Mutating a nanobody against a DUF2384 domain-containing protein

The starting design was a nanobody of 119 residues with no well-defined position on its target, a DUF2384 domain-containing protein from Azospirillum palustre. All structures and changes in binding described here were predicted by a computer model, not measured.

Target sequence: MDDMVTTDRLAAMSSAEAQSLVDRLVAGRPVLAQALSVMPIQSPHMRYQWLVTSDTVIPGDITPLEAADRHDPTLDEVIVDLARGHGAD

Starting nanobody: QVQLQESGGGLVQSGGSLRLSCAASRNISRFITIGWYRQAPGNQRELVASIISRRLTQYVDSVKGRFTISRDIAENTVYLQMNSLNPEDTAVYYCKGLKYKGFGKYDYWGKGTQVTVSS

A model of the two together, with the target as the first chain:
């Protein structure tokens, strides 16, 4: 409940508040911690948005958060590579 | 910047085989996805096969068991082996790569290669 917020609410959050939100979503989901550790983008607002936005790259057109909860090693690989890809060039 | 060039299309009899190649001007391991789409006259482009991340492959149901996507990173090339071709496979086949730049997603398309399957 408190872990999911609207776009308007997110925009109103301080960096500390957004970071706390991201930390709660990552808790208990090691693959997301791994993904964020290799993600070049550091903004907690942008990290939250990534976690909860569906992506056609992910099989099933699901969010990284949903993919992590599938506990599927192949999806885990996709999540980490997706997070890493921002610095490829 | 990145350019993709398809080759290997042509005319083939039903039941025959073709191998398409997609040569990239830059390191293909930088694409989060790379694969093949096709477009028959009067239709929208449809996904045929793709490689997602390092090794996850996807195929449209109509080609499963007949087509195989693969890549050779050293040669900067993605392949589509097409077996047991039938006339419904007739289309222009396009290579497509997807990269992130920041949070922007960028599609890179080849010019296409015609595949025509005669009865």
């Amino acid at each position: 409940m408190d872990d999911m917020v609207t776009t308007d609410r997110l925009a109103a959050m301080s960096s500390a508040e957004a970071q706390s939100l991201v930390d709660r979503l990552v808790a208990g989901r090691p693959v997301l911690a791994q993904a964020l550790s290799v993600m070049p983008i550091q903004s907690p607002h942008m990290r939250y948005q990534w976690l909860v936005t569906s992506d056609t790259v992910i099989p099933g057109d699901i969010t990284p958060l949903e993919a992590a909860d599938r506990h599927d090693p192949t999806l885990d690989e996709v999540i980490v590579d997706l997070a890493r890809g921002h610095g490829a060039d | 910047q990145v350019q993709l060039q398809e080759s290997g299309g042509g005319l083939v009899q039903s039941g025959g085989s073709l191998r398409l190649s997609c040569a990239a001007s830059r390191n293909i391991s930088r694409f989060i996805t790379i694969g093949w789409y096709r477009q028959a006259p009067g239709n929208q482009r449809e996904l045929v096969a793709s490689i997602i991340s390092r090794r996850l492959t996807q195929y449209v149901d109509s080609v499963k068991g007949r087509f195989t996507i693969s890549r050779d990173i050293a040669e900067n090339t993605v392949y589509l082996q097409m077996n047991s071709l039938n006339p419904e496979d007739t289309a222009v086949y396009y290579c497509k790569g997807l990269k992130y730049k920041g949070f922007g997603k960028y599609d890179y398309w080849g010019k296409g290669t015609q595949v025509t399957v005669s009865s």

Residues are numbered sequentially along each chain, not by an antibody convention. Mutations always refer to the nanobody, whose binding loops are CDR1, CDR2 and CDR3. Each step was compared with the working design, the best found up to that point.

The first step combined Ile32Val in CDR1 with Leu56Gln in CDR2, where neither original residue had an identifiable partner. The pair was expected to reduce affinity. The nanobody remained unplaced, so no contact could explain the result, and the starting design was kept.

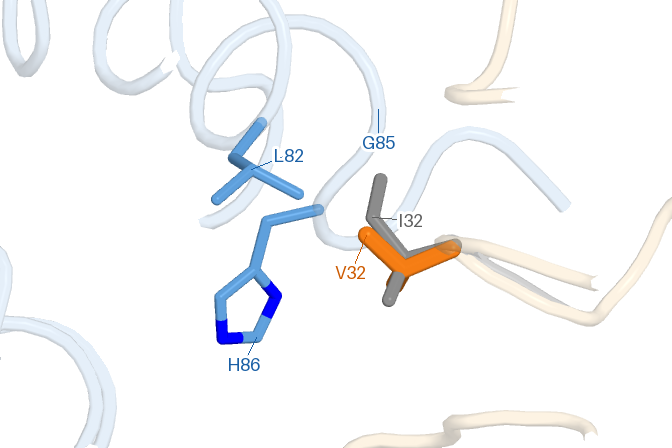
Ile32Val near target Leu82, Gly85 and His86, with the old binder overlaid on the new pose; old side chains are gray, new ones orange and target residues blue. These views use one predicted model apiece and draw its polar contacts as dashes; some don't hold up in repeat predictions, and the text doesn't count them.

Ser53Asp and Leu56Pro altered CDR2 residues that likewise had no defined contacts. Affinity was expected to fall. The added charge and stiffer backbone brought no reliable pose, and both mutations were dropped.

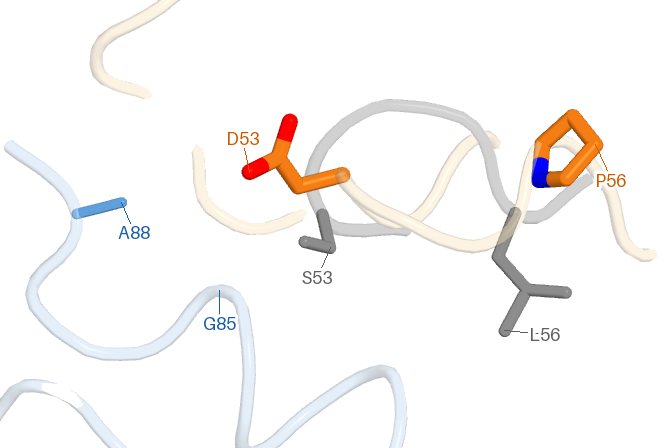
Ser53Asp and Leu56Pro near target Gly85 and Ala88, with the old binder overlaid on the new pose.

The next step paired Ser53Tyr with Phe103Ile, adding a ring to CDR2 and removing one from CDR3, again at positions without known partners. This too was expected to reduce affinity. The complex stayed uncertain, leaving the cause unclear.

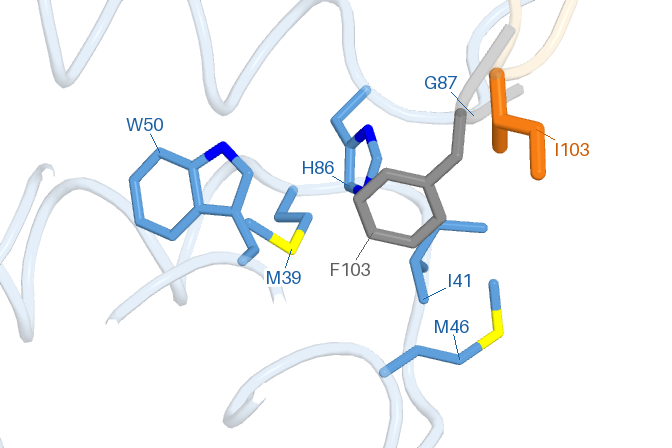
Phe103Ile with target Met39, Ile41, Met46, Trp50, His86 and Gly87.

Arg30Gln, Ser53Gly and Gly102Asp changed a residue in each loop, none with established contacts, and made the nanobody more negative. Lower affinity was expected. No convincing arrangement emerged, and the starting design stood.

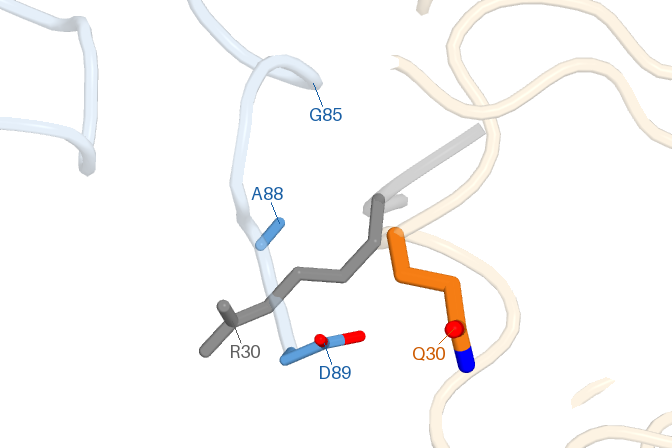
Arg30Gln near target Gly85, Ala88 and Asp89, with the old binder overlaid on the new pose.

Arg30Ile in CDR1 and Tyr100Ser in CDR3 replaced two large side chains that had no assigned partners. Together they were expected to enhance affinity greatly, and the variant became the working design. It adopted a defined pose, although Ile30 made no lasting contact and Ser100 only grazed target Leu82 and Gly85. The small serine may have let CDR3 settle against the target, but the effects of the two mutations could not be separated.

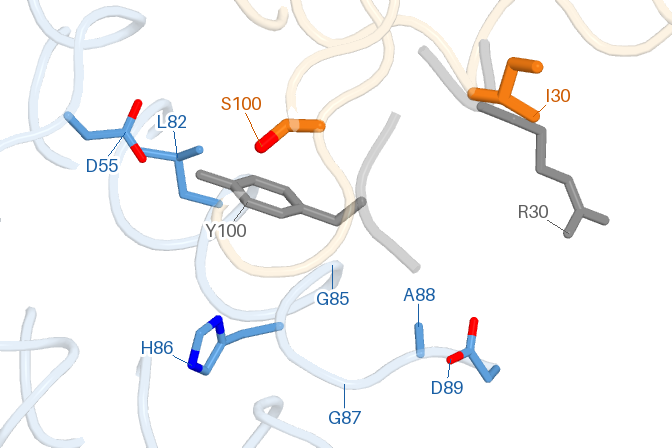
Tyr100Ser and Arg30Ile with target Asp55, Leu82 and the stretch from Gly85 to Asp89.

Ile52Leu, Leu56Val and Phe103Asn followed. Ile52 had rested on target Pro59 and Val78, Leu56 on target Pro59 and Thr74, and Phe103 on target Gln49, Trp50, Thr53 and His86. The step was expected to reduce affinity sharply. The defined pose disappeared, perhaps because two hydrophobic side chains were reshaped while a broad ring gave way to a small polar amide.

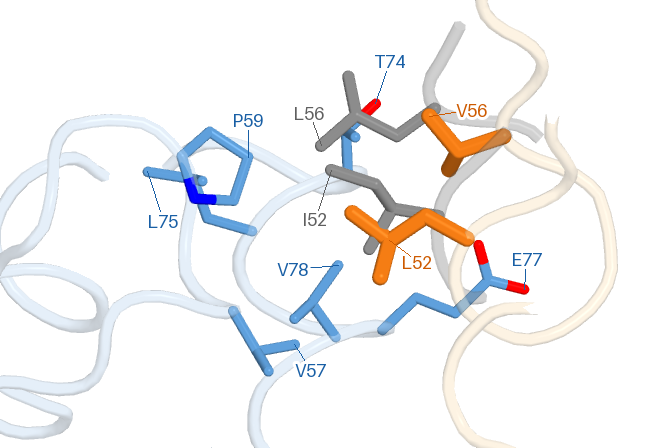
Ile52Leu and Leu56Val with target Val57, Pro59, Thr74, Leu75, Glu77 and Val78.

Ile52Val, Ser53Ala and Gly102Arg were then applied to the same working design. Beside Ile52 and its hydrophobic contacts, Ser53 lay against target Val78 and hydrogen-bonded to target Asp81, while Gly102 formed a backbone hydrogen bond with target Gly85. A large drop in affinity was expected. The nanobody could no longer be placed reliably. Thinner packing, the missing hydroxyl or crowding at position 102 could each have contributed.

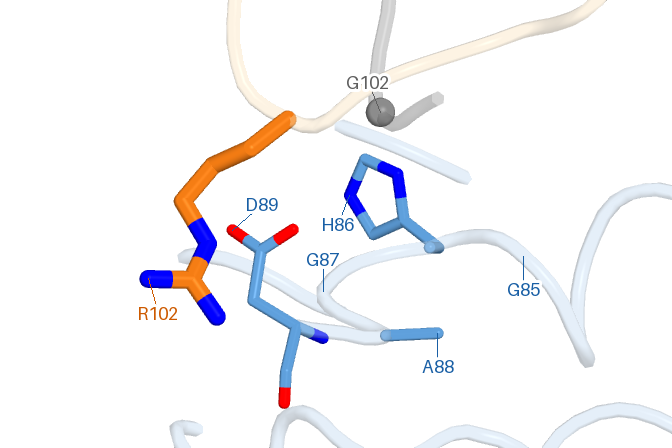
Gly102Arg near target Gly85 to Asp89, with the variant overlaid on the earlier pose.

Arg54Lys, Arg55Asp and Leu56Asp rewrote part of CDR2. Arg54 had brushed target Glu77, Arg55 had packed against it and formed a salt bridge, and Leu56 had covered target Pro59 and Thr74. Affinity was expected to fall steeply. No stable placement remained, plausibly because the new aspartates brought negative charge toward an acidic helix and removed hydrophobic packing.

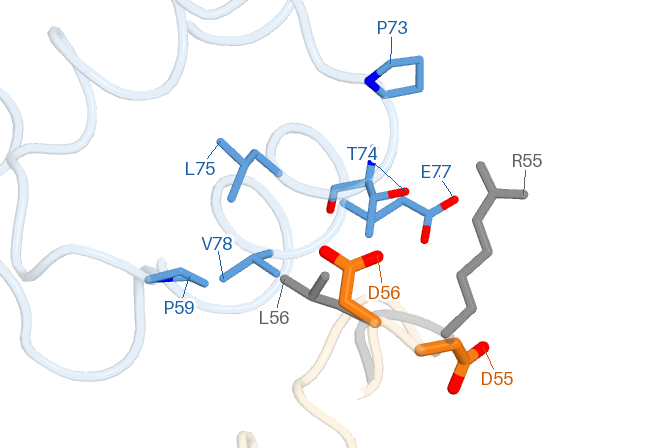
Leu56Asp and Arg55Asp near target Pro59, Thr74, Glu77 and Val78, with the variant overlaid on the earlier pose.

In CDR3, Leu98Arg and Gly102His replaced a leucine that lightly touched target Val57 and the glycine bonded to the backbone of target Gly85. The pair was expected to reduce affinity greatly. The pose became uncertain. Glycine permits close backbone approaches that histidine might obstruct, although a charge beside the target's valine may also have been unfavorable.

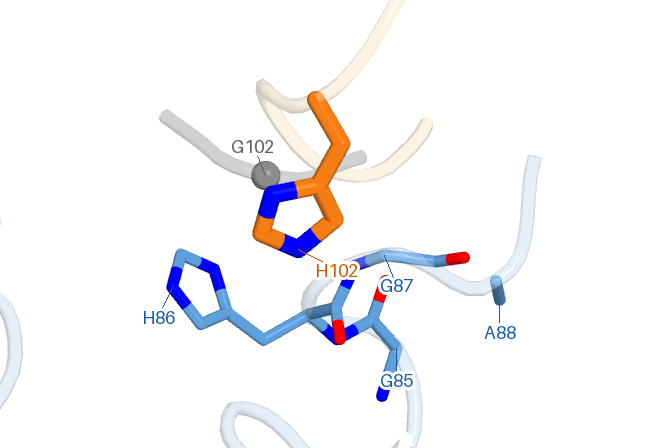
Gly102His with target Gly85, His86, Gly87 and Ala88.

Ile30Asn, Lys101Arg and Tyr106Trp came next. Only Lys101 had a steady partner, through a salt bridge with target Asp89. The combination was expected to enhance affinity and was carried forward. Arg101 lay against target Ala88 and hydrogen-bonded to the backbone of Asp89, while Asn30 and Trp106 made no regular contact. CDR2 gained contacts with target Thr74 and Glu77, though Ile32 left target Leu82 and Phe103 left target Trp50 and Thr53. Arginine's flat, hydrogen-bonding tip may have suited the target's tail, but it was not tested alone.

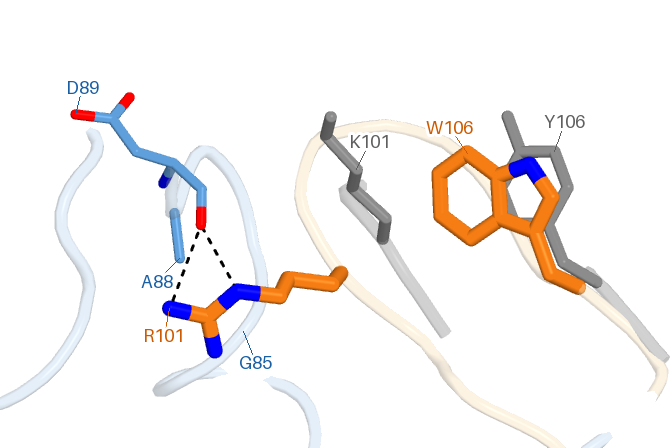
Lys101Arg and Tyr106Trp with target Gly85, Ala88 and Asp89.

Leu98Phe, Ser100Val and Phe103Trp enlarged three CDR3 side chains. Leu98 had skimmed target Val57 and Ser100 target Leu82 and Gly85, while Phe103 now sat against target Ile41, Met46, His86 and Gly87. Much lower affinity was expected. The variant had no dependable pose, suggesting that the loop could not accommodate so much added bulk.

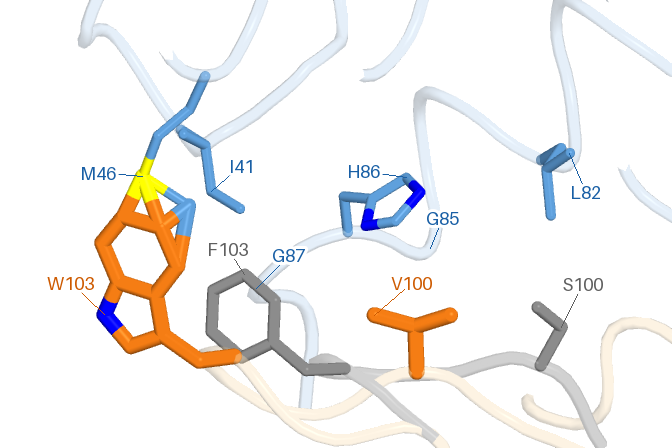
Phe103Trp and Ser100Val with target Ile41, Met46, Leu82, Gly85, His86 and Gly87.

Thr33Met in CDR1 was combined with Gly102Leu. Thr33 had just reached target Val57, and the backbone of Gly102 was hydrogen-bonded to that of target Gly85, Gly87 and Ala88. The step was expected to reduce affinity markedly. Met33 found no steady partner, and Leu102 packed on target Met39, Ile41 and Trp50 in place of the glycine's bonds. Ile32 and Ser100 gained contacts, but CDR2 lost some. The new packing apparently did not make up for the lost backbone pairing.

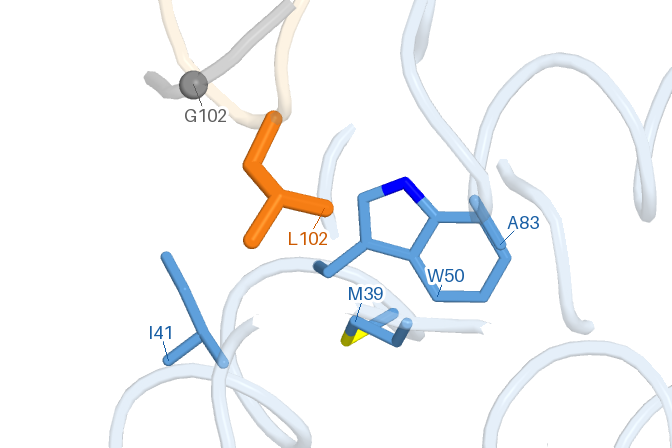
Gly102Leu near target Met39, Ile41, Trp50 and Ala83, with the old binder overlaid on the new pose.

Thr33Met was tried again, now with Ile34Val and Gly104Ser. Apart from the light touch of Thr33 on target Val57, none of the old residues regularly met the target. This set was expected to enhance affinity, and it gave the new working design. The new residues made no steady contacts either, but the pose shifted. Asn30 gained packing on target His86, Ile32 on target Leu82 and Ser53 on target Asp81, while Arg54, Arg55 and Arg101 each gave up some packing. The benefit was probably indirect, through loop shape. It also pointed to Gly102Leu as the likelier liability in the previous step.

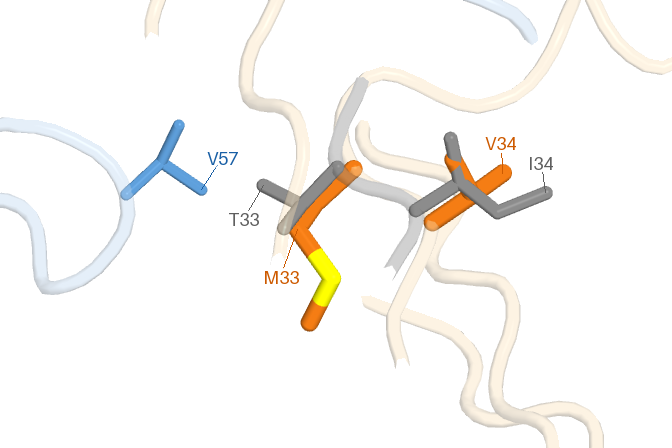
Thr33Met and Ile34Val with target Val57.

Ser100Ala and Gly102Tyr were introduced into this shifted interface, where Ser100 shared a backbone hydrogen bond with target His86 and Gly102 grazed target Ile41 and Trp50. Affinity was expected to drop substantially. Ala100 preserved the bond, Tyr102 packed on target Met39, Pro40 and Ile41, and Ile32 reached target His86. However, Asn30 and Arg101 lost their packing on that histidine, so the tyrosine may have displaced its neighbors.

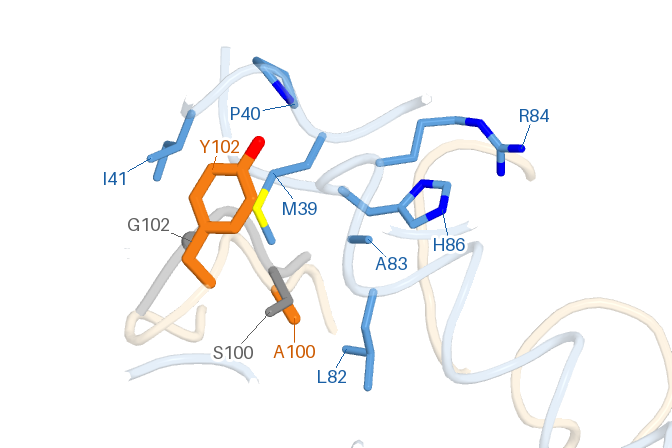
Gly102Tyr and Ser100Ala with target Met39, Pro40, Ile41, Leu82 and His86.

The following step combined Ile32Val, Leu98Phe and Gly102Ala. Ile32 had nestled against target Val57, Asp81 and Leu82, whereas Leu98 only brushed target Val57 and Gly102 target Ile41 and Trp50. These mutations were expected to reduce affinity severely. The defined pose was lost. Shortening Ile32 may have loosened its packing, though Leu98Phe and replacements of Gly102 had also featured in earlier losses.

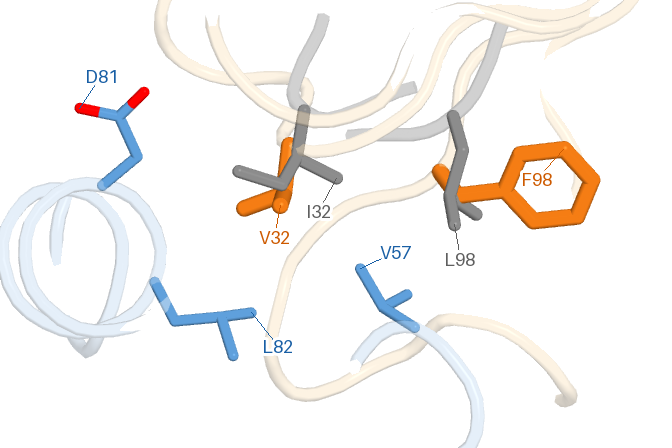
Ile32Val and Leu98Phe with target Val57, Asp81 and Leu82.

Ser53Ala, Arg55Thr and Phe103Leu each trimmed a contact residue. Ser53 had packed on target Val78 and Asp81 and hydrogen-bonded to the latter, Arg55 had formed a salt bridge with target Glu77, and Phe103 had lain on target Met46, Gln49 and Trp50. A large loss of affinity was expected. Ala53 kept the packing without the hydrogen bond, and Thr55 offered Glu77 only an uncharged hydrogen bond. Leu103 exchanged target Met46 for target Thr53, and Arg101 left target His86. Several modest sacrifices probably added up.

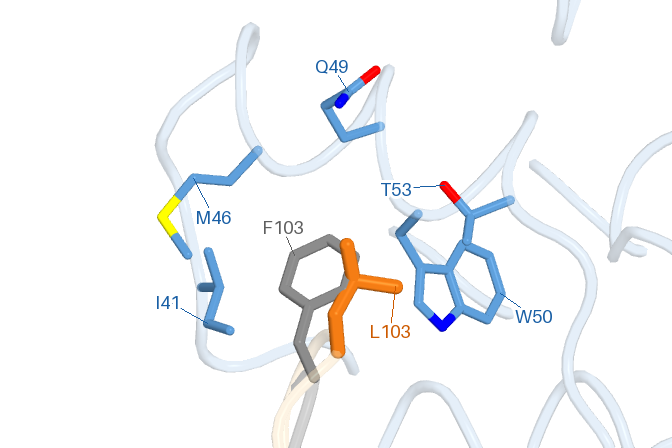
Phe103Leu with target Ile41, Met46, Gln49, Trp50 and Thr53.

Asn30Trp and Arg55Gln replaced the asparagine resting on target His86 and the arginine paired with target Glu77. The step was expected to reduce affinity. Trp30 merely skimmed target Gly87 and Asp89, and Gln55 target Thr74 and Glu77. Lys99 gained a hydrogen bond to the backbone of target Gly85, but Ser100 lost its bond to target His86, and Arg101 and Trp106 left target Gly87. The missing salt bridge and the looser hold on the tail were both plausible causes.

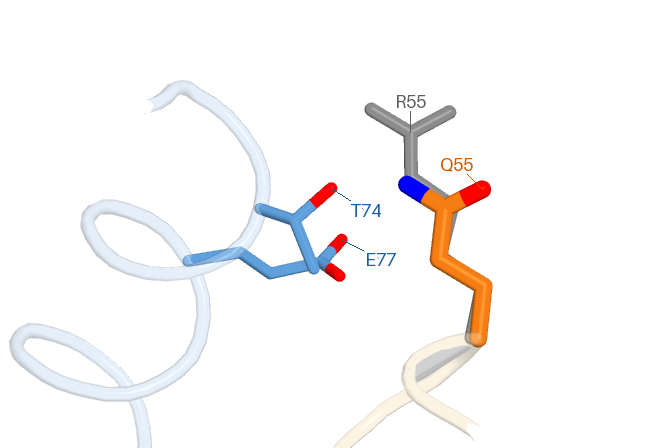
Arg55Gln with target Thr74 and Glu77.

Arg54Tyr, Arg55Pro and Leu56Arg returned to CDR2. Arg54 had formed a salt bridge with target Asp81, despite lying near the positive target Arg84. Arg55 had paired with target Glu77, and Leu56 had packed on target Pro59 and Thr74. Affinity was expected to decline sharply. No reliable pose survived, probably because the acidic residues lost their partners while a charge took over a hydrophobic position.

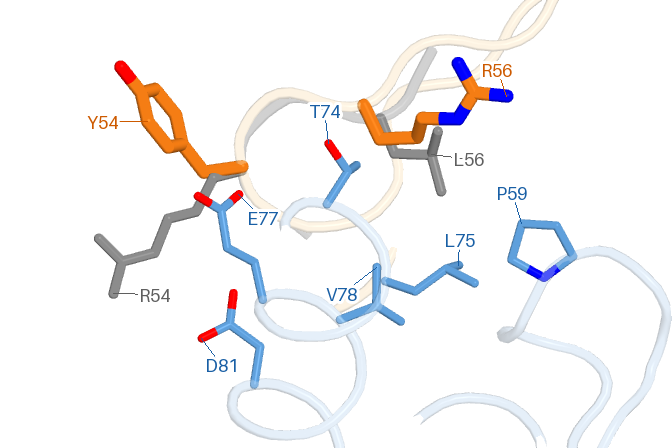
Leu56Arg and Arg54Tyr near target Pro59, Thr74, Glu77 and Asp81, with the variant overlaid on the earlier pose.

Ser100Asn and Gly102Lys enlarged the serine bonded to the backbone of target His86 and the glycine beside target Ile41 and Trp50. They were expected to reduce affinity greatly. The pose moved, with Asn100 packing on target Gly85 and Lys102 forming backbone hydrogen bonds with target Gly87 and Ala88. Phe103 and Lys105 gained packing, but Asn30 and Arg101 left target His86, and Arg101 also left Gly87. The larger residues seemed to force a less favorable fit against the tail.

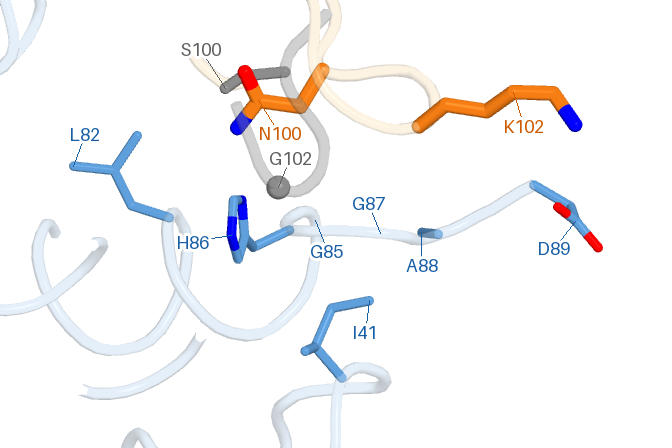
Ser100Asn and Gly102Lys with target Ile41, Leu82 and Gly85 to Asp89.

The best design overall was therefore the one completed by Thr33Met, Ile34Val and Gly104Ser, which also carried Arg30Asn, Tyr100Ser, Lys101Arg and Tyr106Trp. It had a confidently predicted interface and was expected to bind far more strongly than the starting design.

Final nanobody: QVQLQESGGGLVQSGGSLRLSCAASRNISNFIMVGWYRQAPGNQRELVASIISRRLTQYVDSVKGRFTISRDIAENTVYLQMNSLNPEDTAVYYCKGLKSRGFSKWDYWGKGTQVTVSS

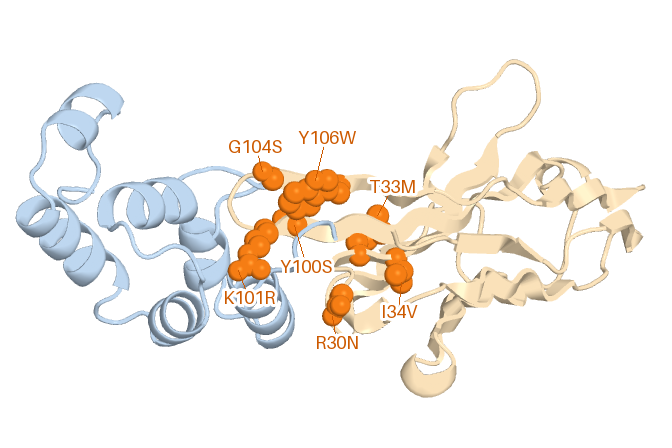
The final complex, with the target pale blue, the nanobody pale orange and side chains that differ from the start shown as orange spheres.

The predictions favored a binder that matched the target's acidic helix with positive and polar side chains. Arg55 paired with target Glu77, while Arg54 and the hydroxyl of Ser53 engaged target Asp81. Hydrophobic residues supported this patch, with Ile32 on target Val57 and Leu82, Ile52 on target Val78, and Leu56 on target Pro59 and Thr74. Further along, the ring of Phe103 covered target Met46, Gln49 and Trp50, and Lys105 paired with target Asp55.

At the target's tail, the predictions favored a close fit with small residues at nanobody positions 100 and 102. Ser100 bonded to the backbone of target His86, Asn30 and Arg101 packed on that histidine, and Trp106 lay over target Gly87 and Ala88. Target Asp89 received a salt bridge from Lys99 and a hydrogen bond from the framework residue Gln1.

The changes to avoid were acidic residues in CDR2, loss of the charge on Arg55, reshaping of the hydrophobic contacts and any replacement of Gly102, since every one tried appeared in a variant with weaker predicted binding, even when it made new contacts. Because mutations were always made in groups, these preferences remained inferences from recurring patterns.